The target is the immunity protein Imm1. The site bound by this antibody Fv spans several strands and their neighboring loops, mixing hydrophobic side chains with acidic and other polar ones.

Target sequence: MTFRSKETLDAWIEEFQQFGYPLVVKVIPQDGSLGRDTGLVGITMMNAQTVTYIEPDVPGGNTWRITFESRDTDLRLGAGGALALSTELAMVSALCAFLETKSHAFVGEDPADADELRPD

Starting antibody: VH: DVQLQESGPGLVKPSQSLSLTCTVTGYSIIDDFPWNWIRQFPGNELEWMGYISFDGITRYNPSLKSRISITRDTSKNQFFLQLNPVTTEDTATYYCARALLRYKVFDYWGQGTLVTVSA VL: DIKMTQSPSLMSASPGEKVTMTCSASSSASKRYWYQQKPRSSPKPWIYLTSNLVSGVPARFSGSGSGTSYSLTISSMEAEDAATYYCQQSSGGPRTFGAGTKLEIK

Backbone model:
């Protein structure tokens, strides 16, 4: 399975940020306590109080998915807040598409490391 | 290795505030994961209380929402539980725990601290 | 809230015996976990996402299930397996735990 290190994902995020999108993003490594796995891309949503991250759809896959985790309270927005959230979601979509493009082009890590990847 | 350690008073009076600290070593709490409080009642029932996530977003068990606050001090690598007001039904062993963001498993737990709520 | 109902609450097994305990959710719960707890110790992660063993968990353990029901199985009981096992879900609403299955060695 293809493994993408924190260093690899940091480099992709740095490249994406050169496009000037005002997203607050960070790489969240997932390798460690359960073995090696490709990290997540965490997003600080300014217009929603919802834990949000982008992750490979399946381990080692090239398709990425955006997770908006469930909330404990309703999200209530006015028209301006909804417009701002819409703009923010467009940027999140662009980042997800960018990560997919980079993943399809990526050769991958040493195959020996794949033995530590978690089944999902 | 990641280690979590609970600290705080072991005895609290009813109608007062319970305050606990979790000190994390071997990992930075700002970097990655939901940092949780979980308690175990004298009958061994476990209750998830809530978390604070890498971006500072909190999520609480609805049963506690009016009484619970979870905060953090990233410079000290600590996160905190406040439960106010407490009753004798809040007597429990309190654990802090890390959850993995993608996998949701509570992979590291502290050793637990007993809090007795008694007049 | 998704209520987790564990069965049985208490069971015993002889060394070498196959052990199965179950957990039932009040509604569909796809993110399902097991924790082992021994006396005077904190719970330890044991099985995550239904069927994946946490690193260091003996291969005699397995997990399975779908929808509202899942189980933990020990293919051949050993004395060190005596503990209380809790199921837990993170699929919707607050994270919730079962009441536990206490497994004793005969």
């Amino acid at each position: 399975m293809t493994f993408r290190s924190k260093e690899t994902l940091d480099a992709w995020i740095e490249e994406f940020q050169q496009f000037g999108y005002p997203l607050v993003v960070k790489v969240i490594p997932q390798d460690g306590s359960l073995g090696r796995d490709t990290g997540l891309v965490g997003i600080t949503m300014m217009n929603a109080q919802t834990v949000t991250y982008i992750e490979p759809d399946v381990p080692g896959g090239n398709t990425w998915r955006i997770t908006f985790e469930s909330r404990d309270t309703d999200l209530r927005l006015g028209a301006g807040g909804a417009l701002a959230l819409s703009t923010e979601l467009a940027m999140v979509s662009a980042l997800c598409a960018f990560l997919e493009t980079k993943s399809h082009a990526f050769v991958g890590e040493d195959p020996a490391d794949a033995d530590e990847l978690r089944p999902d | 290795d990641v280690q979590l350690q609970e600290s705080g008073p072991g005895l609290v009076k009813p109608s007062q505030s319970l305050s606990l600290t979790c000190t994390v070593t071997g990992y930075s709490i700002i970097d990655d994961f939901p940092w949780n409080w979980i308690r175990q009642f004298p009958g061994n029932e476990l209750e998830w209380m809530g978390y604070i996530s890498f971006d500072g977003i909190t999520r609480y068990n609805p049963s506690l929402k009016s009484r619970i606050s979870i905060t953090r001090d990233t410079s000290k690598n600590q996160f905190f539980l406040q439960l106010n007001p407490v009753t004798t039904e809040d007597t429990a062993t309190y654990y802090c725990a890390r959850a993995l963001l993608r996998y949701k498993v509570f992979d590291y737990w502290g050793q637990g601290t007993l809090v007795t709520v008694s007049a | 809230d998704i209520k987790m109902t564990q069965s049985p609450s208490l069971m015993s097994a002889s060394p070498g015996e196959k052990v199965t305990m179950t957990c039932s959710a009040s509604s569909s719960a796809s993110k399902r976990y097991w924790y082992q707890q021994k006396p005077r110790s904190s719970p330890k992660p044991w099985i995550y996402l239904t069927s994946n063993l946490v690193s260091g968990v003996p291969a005699r353990f397995s997990g399975s299930g779908s929808g509202t029901s899942y189980s933990l199985t020990i293919s051949s009981m050993e004395a060190e397996d005596a503990a209380t096992y809790y199921c837990q879900q993170s699929s919707g609403g607050p994270r919730t735990f079962g009441a536990g299955t206490k497994l004793e060695i005969k």

Every structure and every effect on binding described here is computed by a predictive model rather than measured. Antibody residues carry H: or L: for the heavy or light chain, target residues have no prefix, and numbering runs sequentially along each chain. Each variant is made from the parent sequence, meaning the best design so far, and compared with it.

The first variant changes H:Asp32 to Asn in CDR-H1 and L:Tyr48 to Asp in the framework. H:Asp32 rests against Ile28 and Pro29, and L:Tyr48 against Leu34. Predicted affinity is lower. H:Asn32 keeps only Ile28, and L:Asp48 hardly reaches Leu34. Replacing a ring with a charge beside leucine is plausibly costly, though either mutation could be responsible.

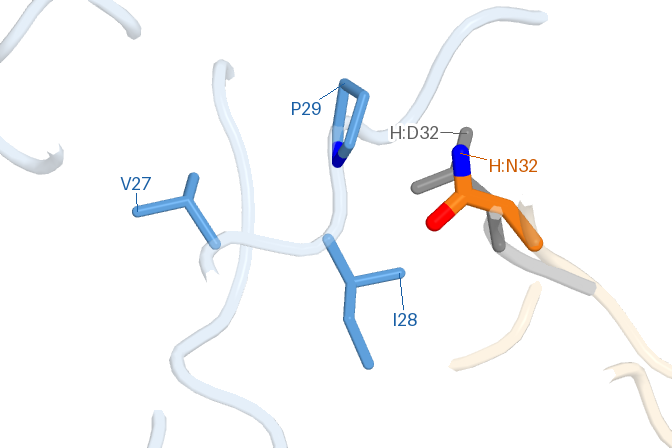
H:Asp32 to Asn beside Val27, Ile28 and Pro29, with the old side chain gray, the new one orange and target residues blue. Each close-up shows one of several predicted models, with close polar atoms joined by dashes; a bond that most other predictions lack is treated as absent in the text.

Next come H:Asp55 to Ser in CDR-H2 and L:Ser90 to Tyr in CDR-L3. H:Asp55 grazes Ile43, Thr44 and Val51, while L:Ser90 has no lasting contact. The pair is predicted to be favorable and joins the parent sequence. H:Ser55 settles against Thr44, L:Tyr90 brushes Ser70, and the L:Gly92 backbone gains a hydrogen bond to Ser70. A small neutral residue may suit Thr44, or the tyrosine may help position its loop.

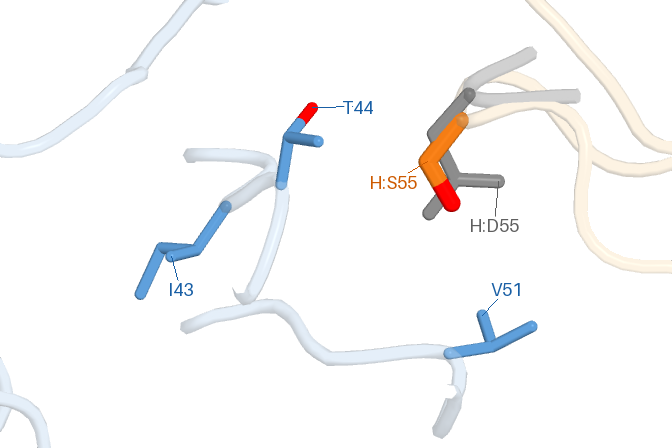
H:Asp55 to Ser, with Ile43, Thr44 and Val51.

H:Gly26 to Arg in CDR-H1 accompanies H:Arg102 to Tyr in CDR-H3. The glycine has no stable target contact, whereas H:Arg102 forms salt bridges with Asp37 and Glu55. The model calls this variant worse. H:Arg26 finds no partner, and H:Tyr102 lies against Leu40, Glu55 and Pro59 without the salt bridges. This acidic patch probably prefers a positive charge.

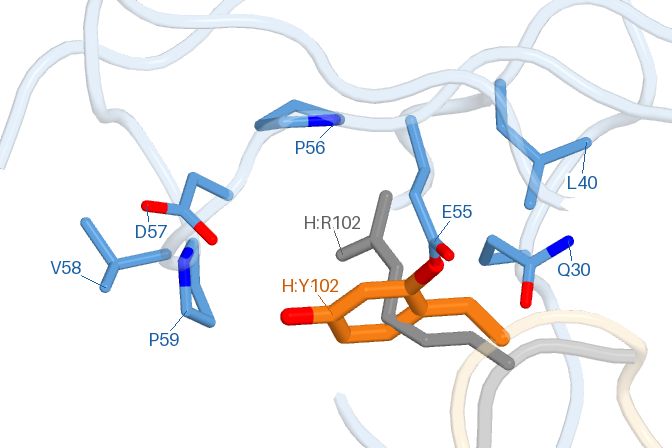
H:Arg102 to Tyr, with Gln30, Leu40, Glu55 and Pro59.

Another variant combines H:Gly26 to Tyr with H:Ile57 to Phe in CDR-H2, where isoleucine covers Gln49, Thr50 and Val51. Computed affinity falls. H:Tyr26 does not engage the target, H:Phe57 loses Val51, and H:Ser55 slips from Thr44. A flat ring may fit here less well than a branched side chain.

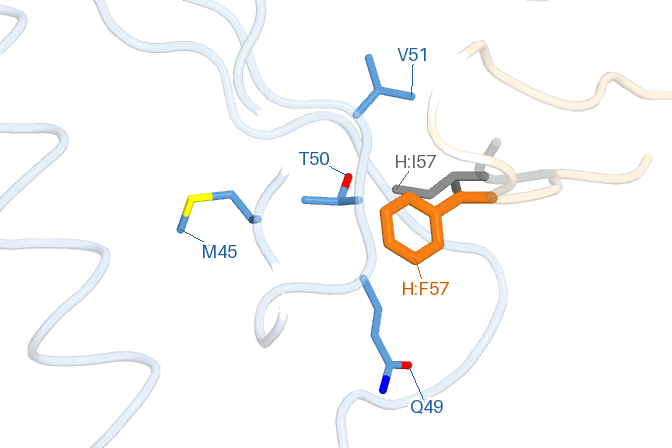
H:Ile57 to Phe, with Gln49, Thr50 and Val51.

H:Leu101 to Ile, made alone, alters a CDR-H3 residue lying against Leu40 and Tyr53. The predicted effect is favorable, and the mutation is carried forward. Isoleucine keeps those contacts and adds Ile28, while H:Arg102 gains packing with Gln30 and a hydrogen bond to the Gly39 backbone. Moving the side-chain branch may seat the loop better while preserving its hydrophobic character.

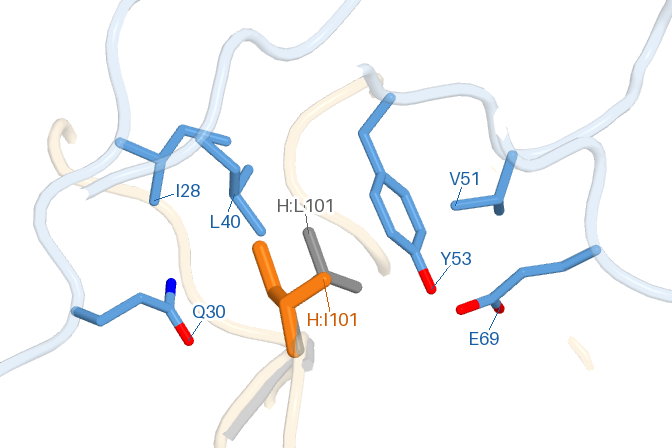
H:Leu101 to Ile, with Ile28, Leu40 and Tyr53.

H:Asp32 to Tyr is paired with L:Arg95 to Tyr in CDR-L3. The aspartate now forms a salt bridge with Lys26, and the arginine has no regular target contact. The prediction is far worse. H:Tyr32 trades its bridge for packing on Pro29, L:Tyr95 stays unengaged, and CDR-H2 loses contacts with Thr44 and Val51. The lost bridge may matter, but so may an indirect effect of the light-chain mutation.

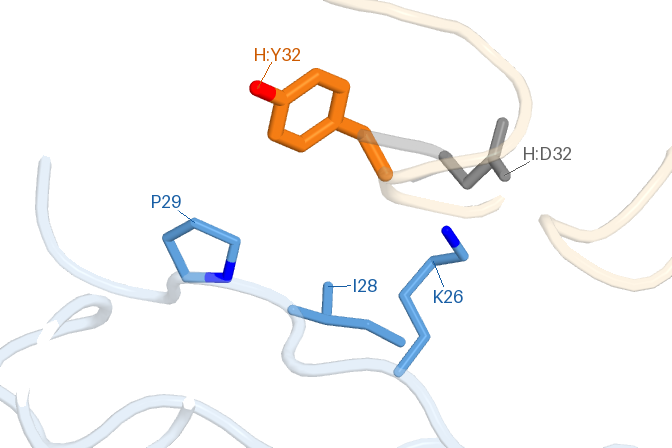
H:Asp32 to Tyr, with Lys26, Ile28 and Pro29.

The next mutations are H:Ile29 to Glu in CDR-H1 and H:Val105 to Ile in CDR-H3. H:Ile29 makes no consistent target contact, and the valine only skims Leu34. Predicted affinity is higher, so both enter the parent sequence. The contacts are essentially unchanged and do not explain the gain.

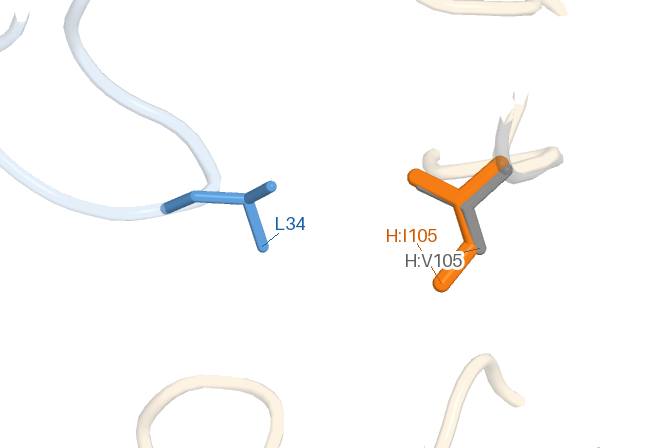
H:Val105 to Ile, with Leu34.

H:Asp32 to Val, at the partner of Lys26, comes with H:Tyr103 to Lys in CDR-H3. The tyrosine touches Leu34 and Asp37 and hydrogen bonds to the latter. The computed effect is unfavorable. H:Val32 meets Ile28 and Pro29, while H:Lys103 keeps Leu34 and forms a salt bridge with Asp37. That bridge apparently cannot offset the losses, which include the Lys26 bridge and CDR-H3 hydrogen bonds to Gly39 and Tyr53.

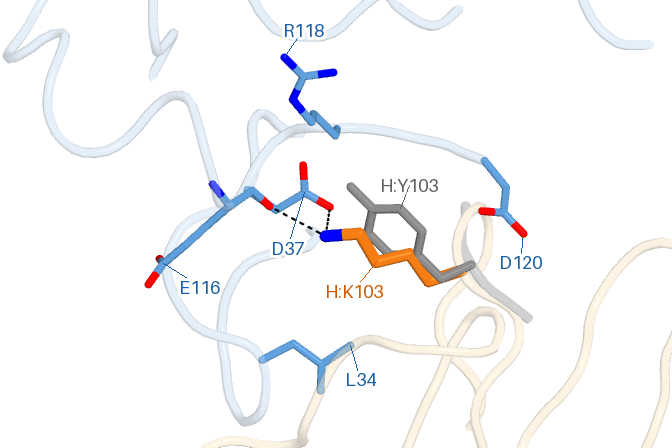
H:Tyr103 to Lys, with Leu34 and Asp37.

H:Asp32 to Tyr returns alongside H:Ile101 to Leu. The old residues respectively pair with Lys26 and cover Ile28, Leu40 and Tyr53. The model finds little difference, and the parent sequence stays. H:Tyr32 lies along Lys26, Val27 and Pro29, and leucine keeps the isoleucine's partners. Reaching Ile28 is thus not unique to isoleucine, and the earlier large drop may owe more to L:Arg95 to Tyr than to H:Tyr32.

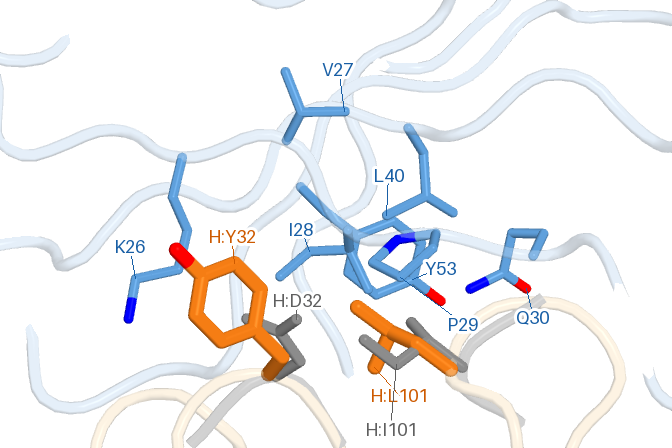
H:Ile101 to Leu and H:Asp32 to Tyr, with Lys26, Ile28, Pro29, Leu40 and Tyr53.

H:Ser53 to Pro in CDR-H2 is tested with L:Tyr90 to Leu. The serine lightly touches Val51, and the tyrosine brushes Glu69 and Ser70. Expected affinity is lower. Proline presses against Val51, but H:Ile57 loses that contact, H:Ser55 leaves Thr44, and L:Leu90 has no steady partner. Proline may distort its loop, or the missing tyrosine may matter.

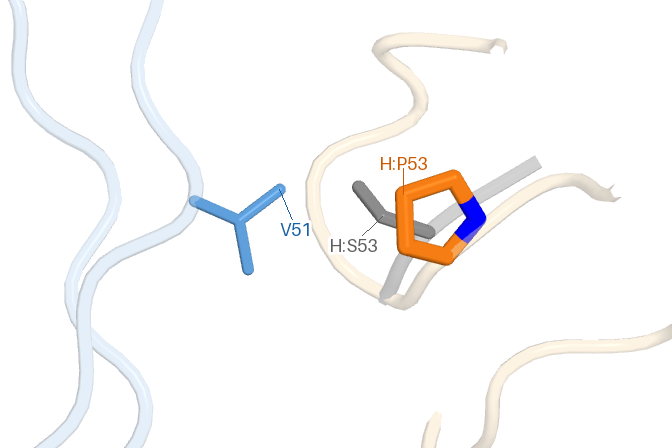
H:Ser53 to Pro, with Val51.

Within CDR-H3, H:Lys104 to Arg is combined with H:Asp107 to Trp. The lysine hydrogen bonds to Tyr53 and pairs with Glu69, while the aspartate hydrogen bonds to Ser33. The predicted effect is strongly unfavorable. Arginine preserves the lysine's interactions, but tryptophan loses Ser33 and only grazes Asp31 and Pro119. H:Leu100 and H:Tyr108 also lose Leu34 and Ser33 respectively, suggesting that the bulky ring disrupts the fit around this target loop.

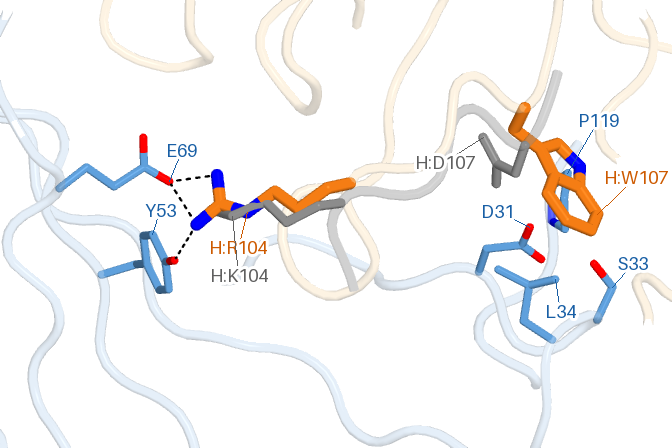
H:Asp107 to Trp and H:Lys104 to Arg, with Ser33, Leu34, Tyr53 and Glu69.

L:Gly92 to Ser changes a CDR-L3 residue whose backbone hydrogen bonds to Ser70. The prediction is about the same, and the mutation is not kept. The bond persists, probably because it needs no particular side chain.

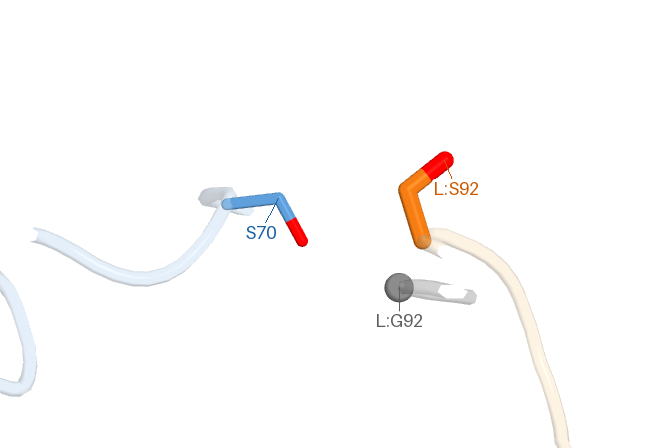
L:Gly92 to Ser, with Ser70.

H:Phe54 to Leu in CDR-H2 is joined by H:Lys104 to Arg. The phenylalanine spans Ile28, Gly42 and Val51, and the lysine engages Tyr53 and Glu69. Modelled affinity drops. Arginine again keeps those partners, while leucine retains Ile28 and Val51 but misses Gly42. A broad ring may better cover the space over glycine, although the arginine could share the blame.

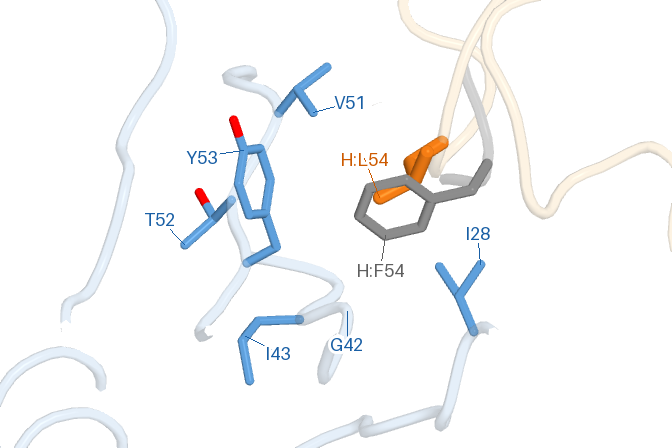
H:Phe54 to Leu, with Ile28, Gly42 and Val51.

H:Leu100 to Tyr and H:Tyr108 to Phe alter CDR-H3 residues resting on Leu34 and Ser33 respectively. The pair has no clear predicted effect and is not adopted. H:Tyr100 touches Gln30 and Leu34 and hydrogen bonds to Ser33 and the Leu34 backbone, but H:Phe108 and H:Asp107 loosen their packing on Ser33. Gains and losses may cancel.

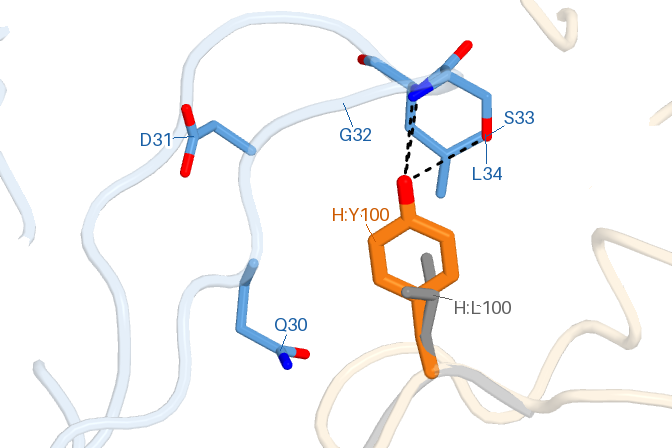
H:Leu100 to Tyr, with Gln30, Ser33 and Leu34.

H:Tyr60 to His replaces a CDR-H2 residue in marginal contact with Asp72. The model sees no real difference, leaving the parent sequence unchanged. The histidine's backbone hydrogen bonds to Asp72 while H:Arg59 loses a hydrogen bond to Ser70, possibly an even exchange.

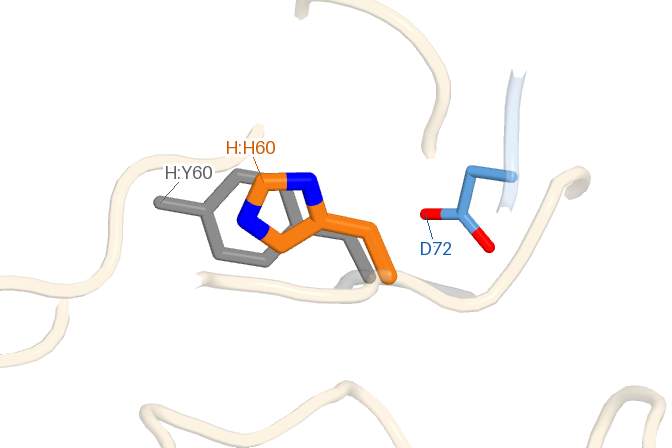
H:Tyr60 to His, with Asp72.

The best design overall carries H:Ile29 to Glu, H:Asp55 to Ser, H:Leu101 to Ile, H:Val105 to Ile and L:Ser90 to Tyr. It is predicted to bind far better than the starting antibody, and its interface is modelled with confidence.

Final antibody: VH: DVQLQESGPGLVKPSQSLSLTCTVTGYSEIDDFPWNWIRQFPGNELEWMGYISFSGITRYNPSLKSRISITRDTSKNQFFLQLNPVTTEDTATYYCARALIRYKIFDYWGQGTLVTVSA VL: DIKMTQSPSLMSASPGEKVTMTCSASSSASKRYWYQQKPRSSPKPWIYLTSNLVSGVPARFSGSGSGTSYSLTISSMEAEDAATYYCQQYSGGPRTFGAGTKLEIK

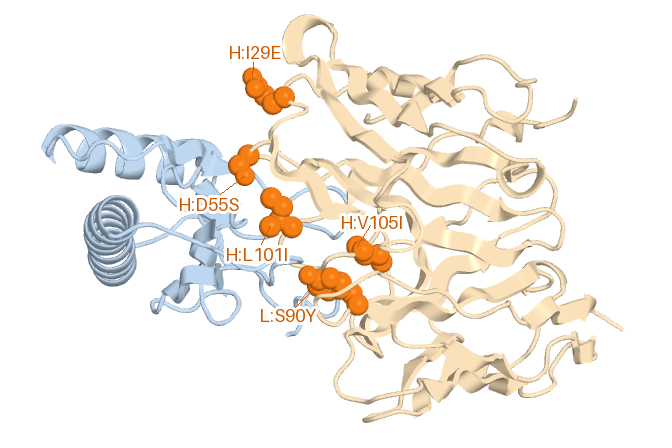
The final complex, with the target pale blue, the antibody pale orange and side chains that differ from the start as orange spheres.

Against Imm1, the predictions favor a hydrophobic center: aromatic H:Phe54 over Ile28, Gly42 and Val51, branched H:Ile57 along Gln49 to Val51, and H:Ile101 against Ile28, Leu40 and Tyr53. Around it they favor complementary charges, with H:Arg102 facing Asp37 and Glu55, H:Lys104 facing Glu69, and H:Arg59 facing Asp72. Acidic CDR-H1 residues meet Lys26, though the H:Asp32 bridge appears dispensable in some settings.

The modelled fit at Ser33 and Leu34 draws on a small hydrogen-bonding residue, H:Asp107, and on packing from H:Leu100, H:Tyr103 and L:Tyr48. Small, neutral H:Ser55 and aromatic L:Tyr90 are favored together. The predictions argue against removing the charge of H:Arg102, placing large rings at H:Ile57 or H:Asp107, putting proline at H:Ser53, making L:Tyr48 acidic, or assuming that L:Arg95 is free to change because it lacks target contacts. Each of these cautions comes from paired mutations and remains an inference.